The target is the DUF2283 domain-containing protein from Chloroflexota bacterium.

Target sequence: MMVRYDREADAAYVYVSGPIPDGGVAYTEDVSVRGYYERGIDYDAEDRILGYEFLNVSRGVDLSDLPHRDELATLFAERGIRVLGGVEGA

Starting minibinder: GRLRYRLRITDLATGLLLSPDGEVITPEEARRQVVEYPEERPVSLEEVAQEIRRAMARDPTARVRPFGNPNLFVAVADGRLYHVRLQRQ

Predicted starting complex, target first:
Amino acid sequence: MMVRYDREADAAYVYVSGPIPDGGVAYTEDVSVRGYYERGIDYDAEDRILGYEFLNVSRGVDLSDLPHRDELATLFAERGIRVLGGVEGA
Amino acid sequence: GRLRYRLRITDLATGLLLSPDGEVITPEEARRQVVEYPEERPVSLEEVAQEIRRAMARDPTARVRPFGNPNLFVAVADGRLYHVRLQRQ
Repeated sequence: MMVRYDREADAAYVYVSGPIPDGGVAYTEDVSVRGYYERGIDYDAEDRILGYEFLNVSRGVDLSDLPHRDELATLFAERGIRVLGGVEGA
Repeated sequence: GRLRYRLRITDLATGLLLSPDGEVITPEEARRQVVEYPEERPVSLEEVAQEIRRAMARDPTARVRPFGNPNLFVAVADGRLYHVRLQRQ
């Protein structure tokens, strides 16, 4: 699992297994936070998760209900990316 | 056949969604914003750049770079940044 963080765009993309080929994304599930498109989940044609997209990363990322939540949290902590909600109550 | 993509353009400074003509649109309108390509192939960076240049109006220096997967781009125009997603239908 690898993350690319674009500080200029304030956006991050996480690759679950590796590079995504042209045409590899069959569909995307948008997960709105507070009515705003701030993260997405990209799937292949077999409904496997290819990657995650996060926007507005400097405001903190919401990992709620994500299948790879624990791995994402570890990866983001290593890169200094803030995770909303933290461990409290969770 | 054809590949149909939902086109989403987000002004990264404001979070507002834009049409290819540069108008601010609602999330509902953005879901209906579709572009078609006549062949089964990935959309090129130049094609995306032209969509962004239309949205930015009168910025011939607008440029686009890939971000993340082949359907995601960051555009730079008029000193501002835009996030562009082409979501397959």

Nothing here is measured in a lab: both the structures and the outcomes are computed predictions.

Q: Should I expect the binder mutations arginine 8 to phenylalanine, leucine 81 to glutamine and histidine 83 to asparagine to boost binding?

A: No, expect a decline, so the starting design remains the baseline. On the first strand, Phe8 gives up arginine's salt bridge to target Asp30 and its packing against target Tyr37. That may be the cost, although binder Arg31 picks up Asp30. Gln81 and Asn83 keep their predecessors' partners.

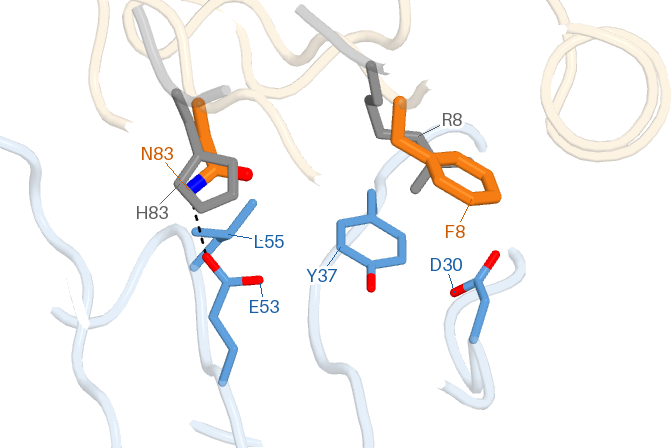
Arginine 8 to phenylalanine and histidine 83 to asparagine (old side chains gray, new orange), with target Asp30, Tyr37, Glu53 and Leu55 in blue. In every panel, a dashed line is a polar contact in that particular model; a bond that most other predictions lack is treated as absent in the text.

Q: How would proline 42 to aspartate, asparagine 71 to glycine and glutamine 87 to arginine change the interaction?

A: They are predicted to weaken it. On the fifth strand, Gln87 rests against target Thr28, whereas arginine only grazes that stretch. Neither new loop residue holds a contact, and binder Asn69 lets go of target Tyr13.

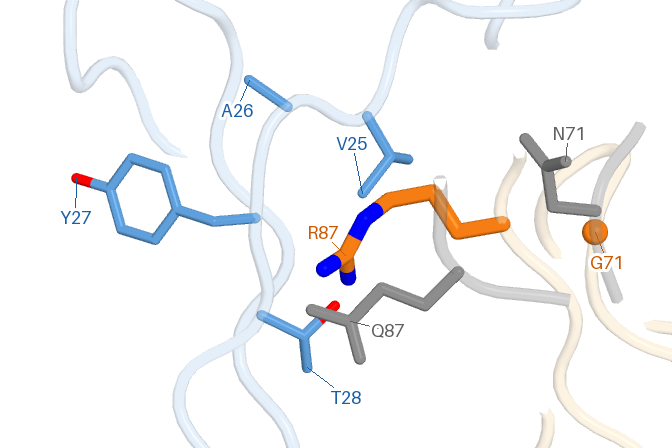
Glutamine 87 to arginine and asparagine 71 to glycine near target Val25 to Thr28, with the old binder overlaid on the new pose.

Q: With proline 42 to glycine, asparagine 71 to phenylalanine and leucine 81 to glycine, would the binder lose grip?

A: Yes, its predicted grip loosens. Phe71 gains a hydrophobic contact with target Val25, but Gly81 has no side chain to lay against target Glu8, and binder Asn69 loses its hydrogen bond to target Tyr13. The losses seem to outweigh the gain.

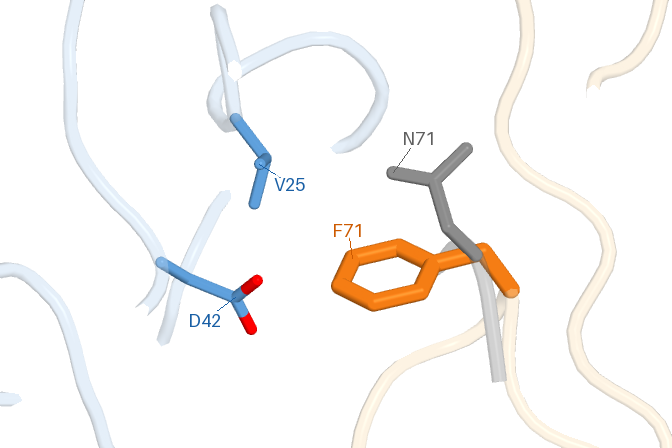
Asparagine 71 to phenylalanine, with target Val25 and Asp42.

Q: Do leucine 17 to asparagine and valine 74 to threonine make a stronger binder than the baseline, or a weaker one?

A: A weaker one, as modelled. Loop position 17 has no lasting contact either way, and Thr74 sits against target Ala9 as valine does. Binder Asn69 loses its packing with target Tyr13, but otherwise the contacts explain little.

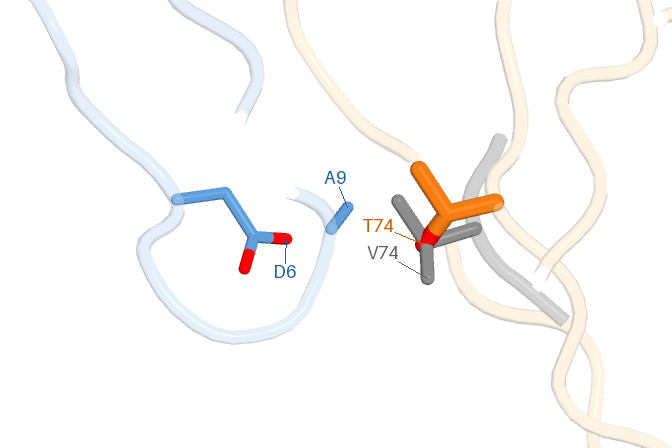
Valine 74 to threonine, with target Asp6 and Ala9.

Q: Are proline 27 to methionine and valine 74 to threonine likely to harm binding?

A: Yes, harm is predicted. Met27, in the first helix, only brushes target Ser32 and Glu38, while the contact between position 74 and target Ala9 fades. Both trials with Thr74 fare worse, hinting that this fourth-strand site prefers a nonpolar residue, though neither isolates it.

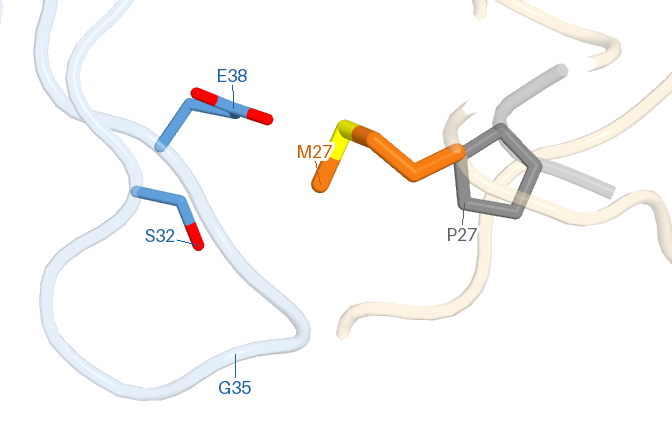
Proline 27 to methionine, with target Ser32, Gly35 and Glu38.

Q: Would ordering leucine 72 to phenylalanine, arginine 85 to glutamine and glutamine 87 to proline give me a better binder?

A: No, a far worse one is predicted, with no reliable placement on the target. In the baseline, Arg85 forms salt bridges with target Asp42 and Glu53, which neutral glutamine cannot replace. Proline may also distort the fifth strand, but there are no trustworthy new contacts to check.

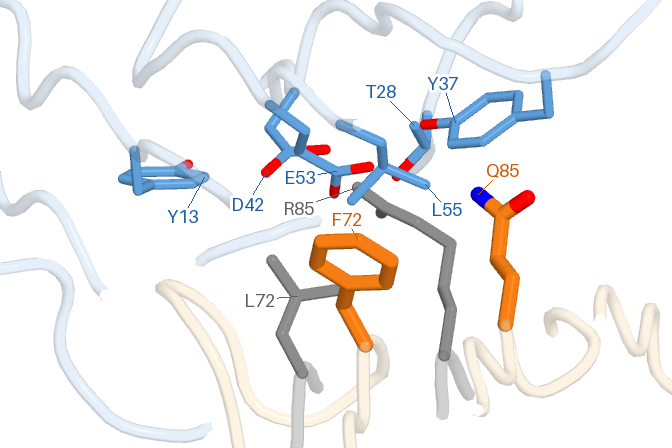
Arginine 85 to glutamine and leucine 72 to phenylalanine, with target Tyr13, Thr28, Tyr37, Asp42 and Glu53.

Q: Should I expect a boost from leucine 72 to phenylalanine, leucine 81 to lysine and arginine 88 to proline?

A: No, expect a steep decline, again without a dependable bound structure. Phenylalanine may fit poorly where Leu72 meets target Tyr13 and Glu53. However, this trial also puts a proline in the fifth strand, so the cause stays open.

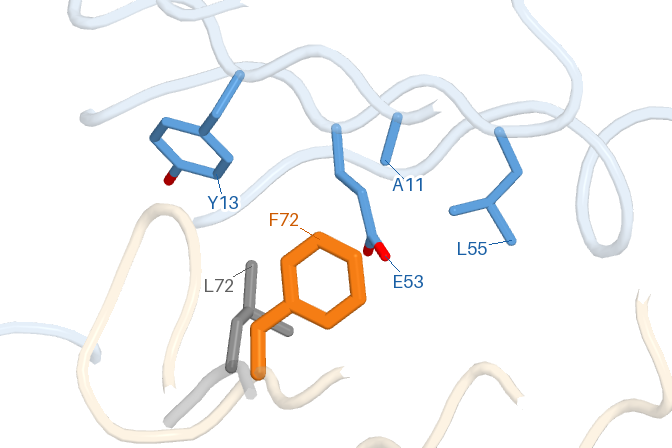
Leucine 72 to phenylalanine, with target Ala11, Tyr13, Glu53 and Leu55.

Q: What would proline 27 to methionine, asparagine 69 to alanine and leucine 72 to arginine do to the interaction?

A: They are predicted to strengthen it, and all three enter the baseline. On the fourth strand, Arg72 keeps leucine's packing against target Tyr13 and Glu53 and adds salt bridges to target Asp42 and Glu53. Its long stem and positive tip plausibly suit this mixed aromatic and acidic patch.

Binder Arg85 leaves those two acids for target Asp30. In the loop, Ala69 gives up asparagine's hydrogen bonds and touches only target Tyr13, while Met27 skims target Glu38. The credit belongs to the combination.

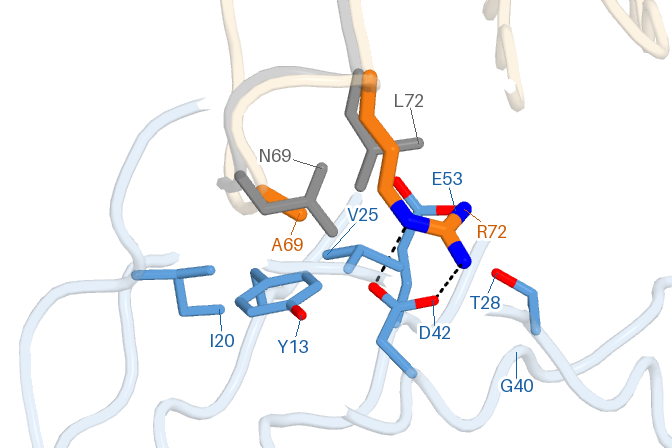
Asparagine 69 to alanine and leucine 72 to arginine, with target Tyr13, Ile20, Val25, Asp42 and Glu53.

Q: If I made threonine 10 to isoleucine, leucine 17 to asparagine and valine 76 to arginine, would the binder lose grip?

A: No, its modelled grip tightens, and all three carry forward. Two marginal strand contacts become substantial: hydrophobic Ile10 settles against target Leu55, and Arg76 reaches target Glu8 to form a salt bridge. Either could explain the gain, while Asn17 makes no stable contact.

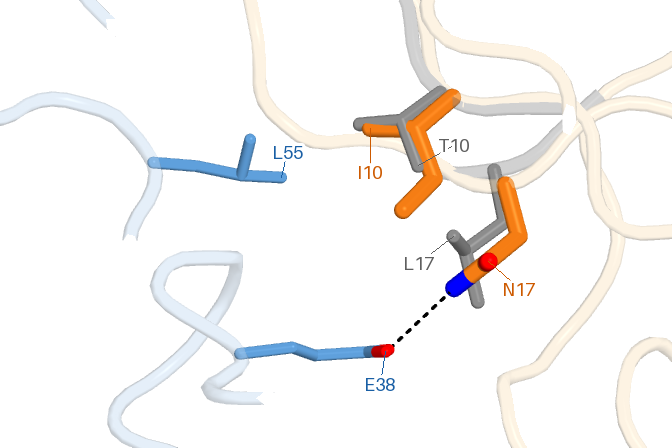
Threonine 10 to isoleucine and leucine 17 to asparagine, with target Glu38 and Leu55.

Q: Which better describes the variant with arginine 53 to leucine and glutamine 87 to phenylalanine: stronger than the baseline, or weaker?

A: Stronger, by prediction, and it becomes the baseline. Position 87 trades hydrogen bonds to the backbone of target Val25 and Ala26 for a ring lying against target Val25, Tyr27 and Thr28. Covering that surface probably helps, although an indirect effect of Leu53, off the interface in the second helix, remains possible.

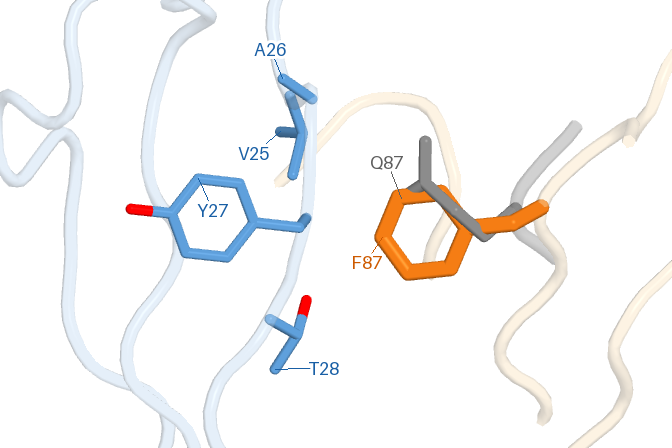
Glutamine 87 to phenylalanine, with target Val25, Ala26, Tyr27 and Thr28.

Q: Are arginine 76 to glycine and leucine 81 to valine likely to be harmful?

A: Yes, the predicted harm is large. Target Glu8 loses both its salt bridge from position 76 and its packing from position 81, presumably because the shorter residues cannot reach. Binder Arg85 also loses its bridge to target Asp30.

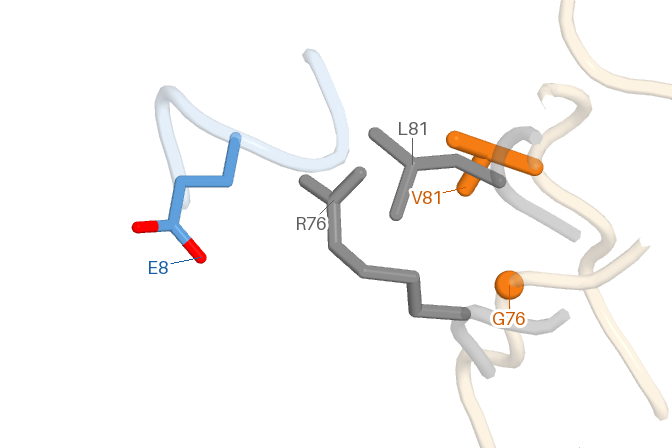
Leucine 81 to valine and arginine 76 to glycine, with target Glu8.

Q: Would I get a better binder by ordering asparagine 17 to leucine, alanine 69 to isoleucine and leucine 81 to isoleucine?

A: No, expect a much worse one. Leu17 gains target Tyr37, Ile69 adds target Tyr15 and Ile20, and Ile81 keeps target Glu8. But binder Pro70 and Arg72 come away from target Ile20 and Tyr13 respectively, and binder Arg8 loses a salt bridge to target Glu38. A bulkier residue 69 may be displacing its neighbours.

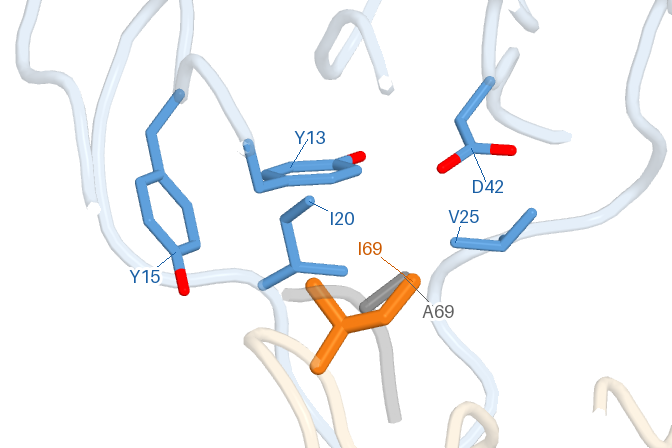
Alanine 69 to isoleucine, with target Tyr13, Tyr15, Ile20, Val25 and Asp42.

Q: Should I expect proline 70 to phenylalanine, arginine 72 to tryptophan and arginine 85 to isoleucine to improve binding?

A: No, expect a sharp drop. Trp72 finds no steady partner, and removing both arginines erases their salt bridges to target Asp30, Asp42 and Glu53. Position 70 shifts from target Ile20 and Asp22 to Val25, and Ile85 meets target Tyr37, apparently poor compensation on so acidic a surface.

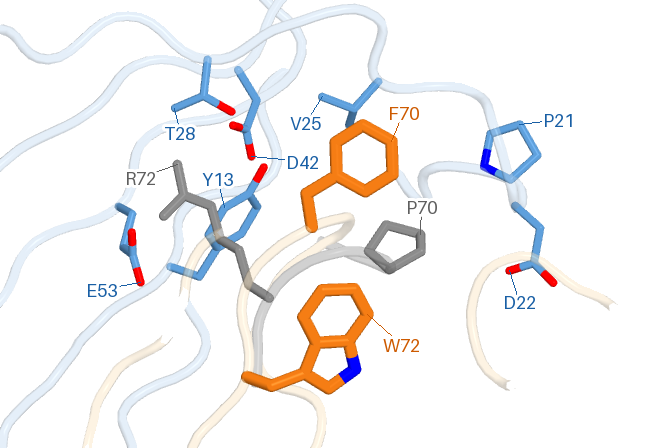
Arginine 72 to tryptophan and proline 70 to phenylalanine, with target Tyr13, Asp22, Val25, Asp42 and Glu53.

Q: How would asparagine 17 to glutamine, methionine 27 to glutamine and alanine 69 to glutamate affect the interaction?

A: They are computed to weaken it greatly. Glu69 adds packing against target Ile20 and Val25 but brings a negative charge close to target Asp42, a likely source of repulsion. Gln27 hydrogen bonds to target Ser32, Gln17 has no lasting contact, and binder Phe87 slips off target Tyr27.

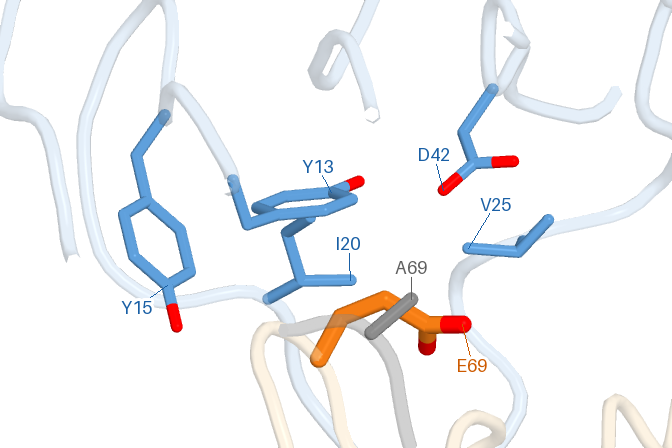
Alanine 69 to glutamate, with target Tyr13, Tyr15, Ile20, Val25 and Asp42.

Q: Would a variant with proline 66 to aspartate, phenylalanine 67 to tyrosine and arginine 85 to asparagine lose grip?

A: Yes, its grip is expected to loosen. Loop residue Phe67 nestles against target Asp6, Ala11, Ala12 and Tyr13. Tyrosine gains a hydrogen bond to target Glu53 but leaves Ala12 and Tyr13. Asn85 drops the salt bridge to target Asp30, and binder Ile10 and Leu12 part from target Leu55, so several losses could contribute. Asp66 makes no steady contact.

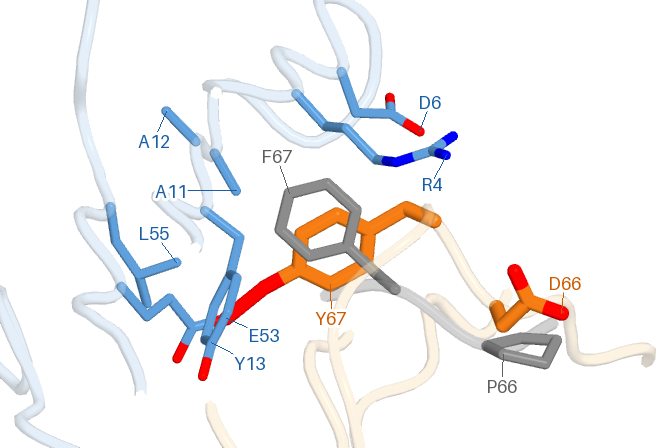
Phenylalanine 67 to tyrosine and proline 66 to aspartate, with target Asp6, Ala11, Ala12, Tyr13 and Glu53.

Q: Is the binder stronger or weaker with glycine 15 to alanine, arginine 76 to aspartate and leucine 81 to alanine?

A: Far weaker, as modelled. Positions 76 and 81 again both lose target Glu8, and aspartate may repel the acid that arginine attracts. Ala15, in a loop, makes only glancing contacts.

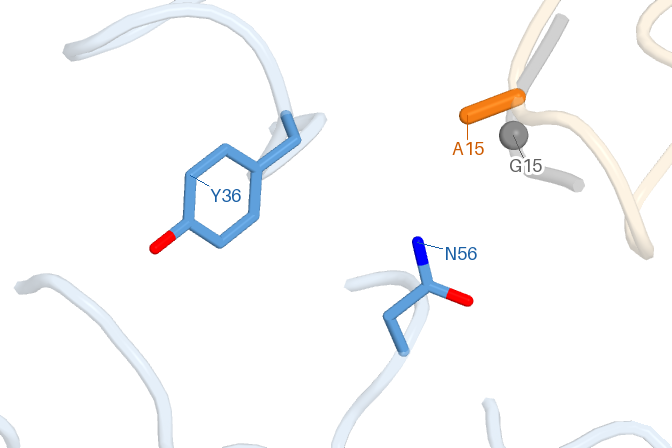
Glycine 15 to alanine, with target Tyr36 and Asn56.

Q: Would ordering arginine 8 to asparagine and alanine 69 to methionine give me a better binder than the baseline?

A: No, the prediction is far worse. Asn8 forfeits the salt bridges to target Asp30 and Glu38. Met69 reaches target Ile20 and Val25, but as with Ile69, binder Pro70 loses target Ile20 and binder Arg72 loses target Tyr13. Lost charge and crowding may both matter, despite a new bridge from binder Arg85 to target Glu53.

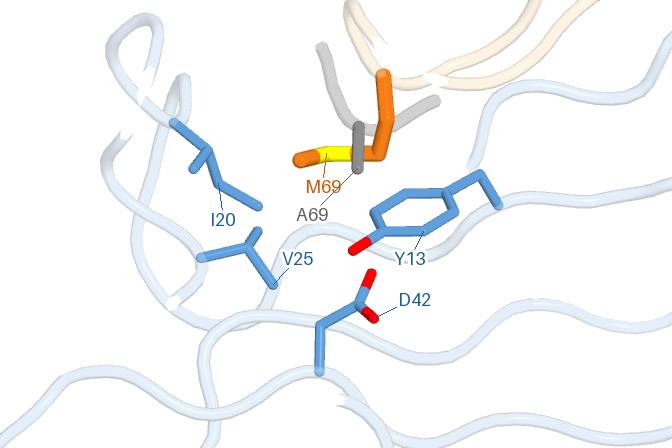
Alanine 69 to methionine, with target Tyr13, Ile20, Val25 and Asp42.

The best design overall is predicted to bind far better than the start. It carries threonine 10 to isoleucine, leucine 17 to asparagine, proline 27 to methionine, arginine 53 to leucine, asparagine 69 to alanine, leucine 72 to arginine, valine 76 to arginine and glutamine 87 to phenylalanine.

Final sequence: GRLRYRLRIIDLATGLNLSPDGEVITMEEARRQVVEYPEERPVSLEEVAQEILRAMARDPTARVRPFGAPNRFVARADGRLYHVRLFRQ

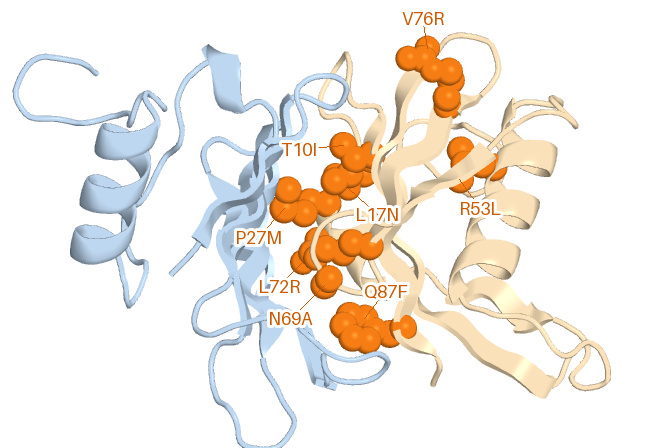
The final complex, with the target pale blue, the binder pale orange and the changed side chains as orange spheres.

So what does this target want? The predictions favor arginines facing its acids: binder Arg8 at target Asp30 and Glu38, Arg65 at target Asp6 and Glu8, Arg72 at target Asp42 and Glu53, Arg76 at target Glu8, and Arg85 at target Asp30.

Around those charges, they favor well-fitted nonpolar side chains: Ile10 and Leu12 on target Leu55, Val74 on target Ala9, Leu81 along target Glu8, and Phe87 over target Val25, Tyr27 and Thr28. The favored binder loop keeps Phe67 and a small Ala69 against target Tyr13, a backbone hydrogen bond from Gly68 to target Tyr15, and Pro70 on target Ile20 and Asp22.

Since the mutations come in groups, each single-position preference is an inference. With that caution, the predictions argue against removing the interface arginines, shortening Leu81, making position 69 bulky or acidic, placing an aromatic ring at 72, or putting proline in the fifth strand.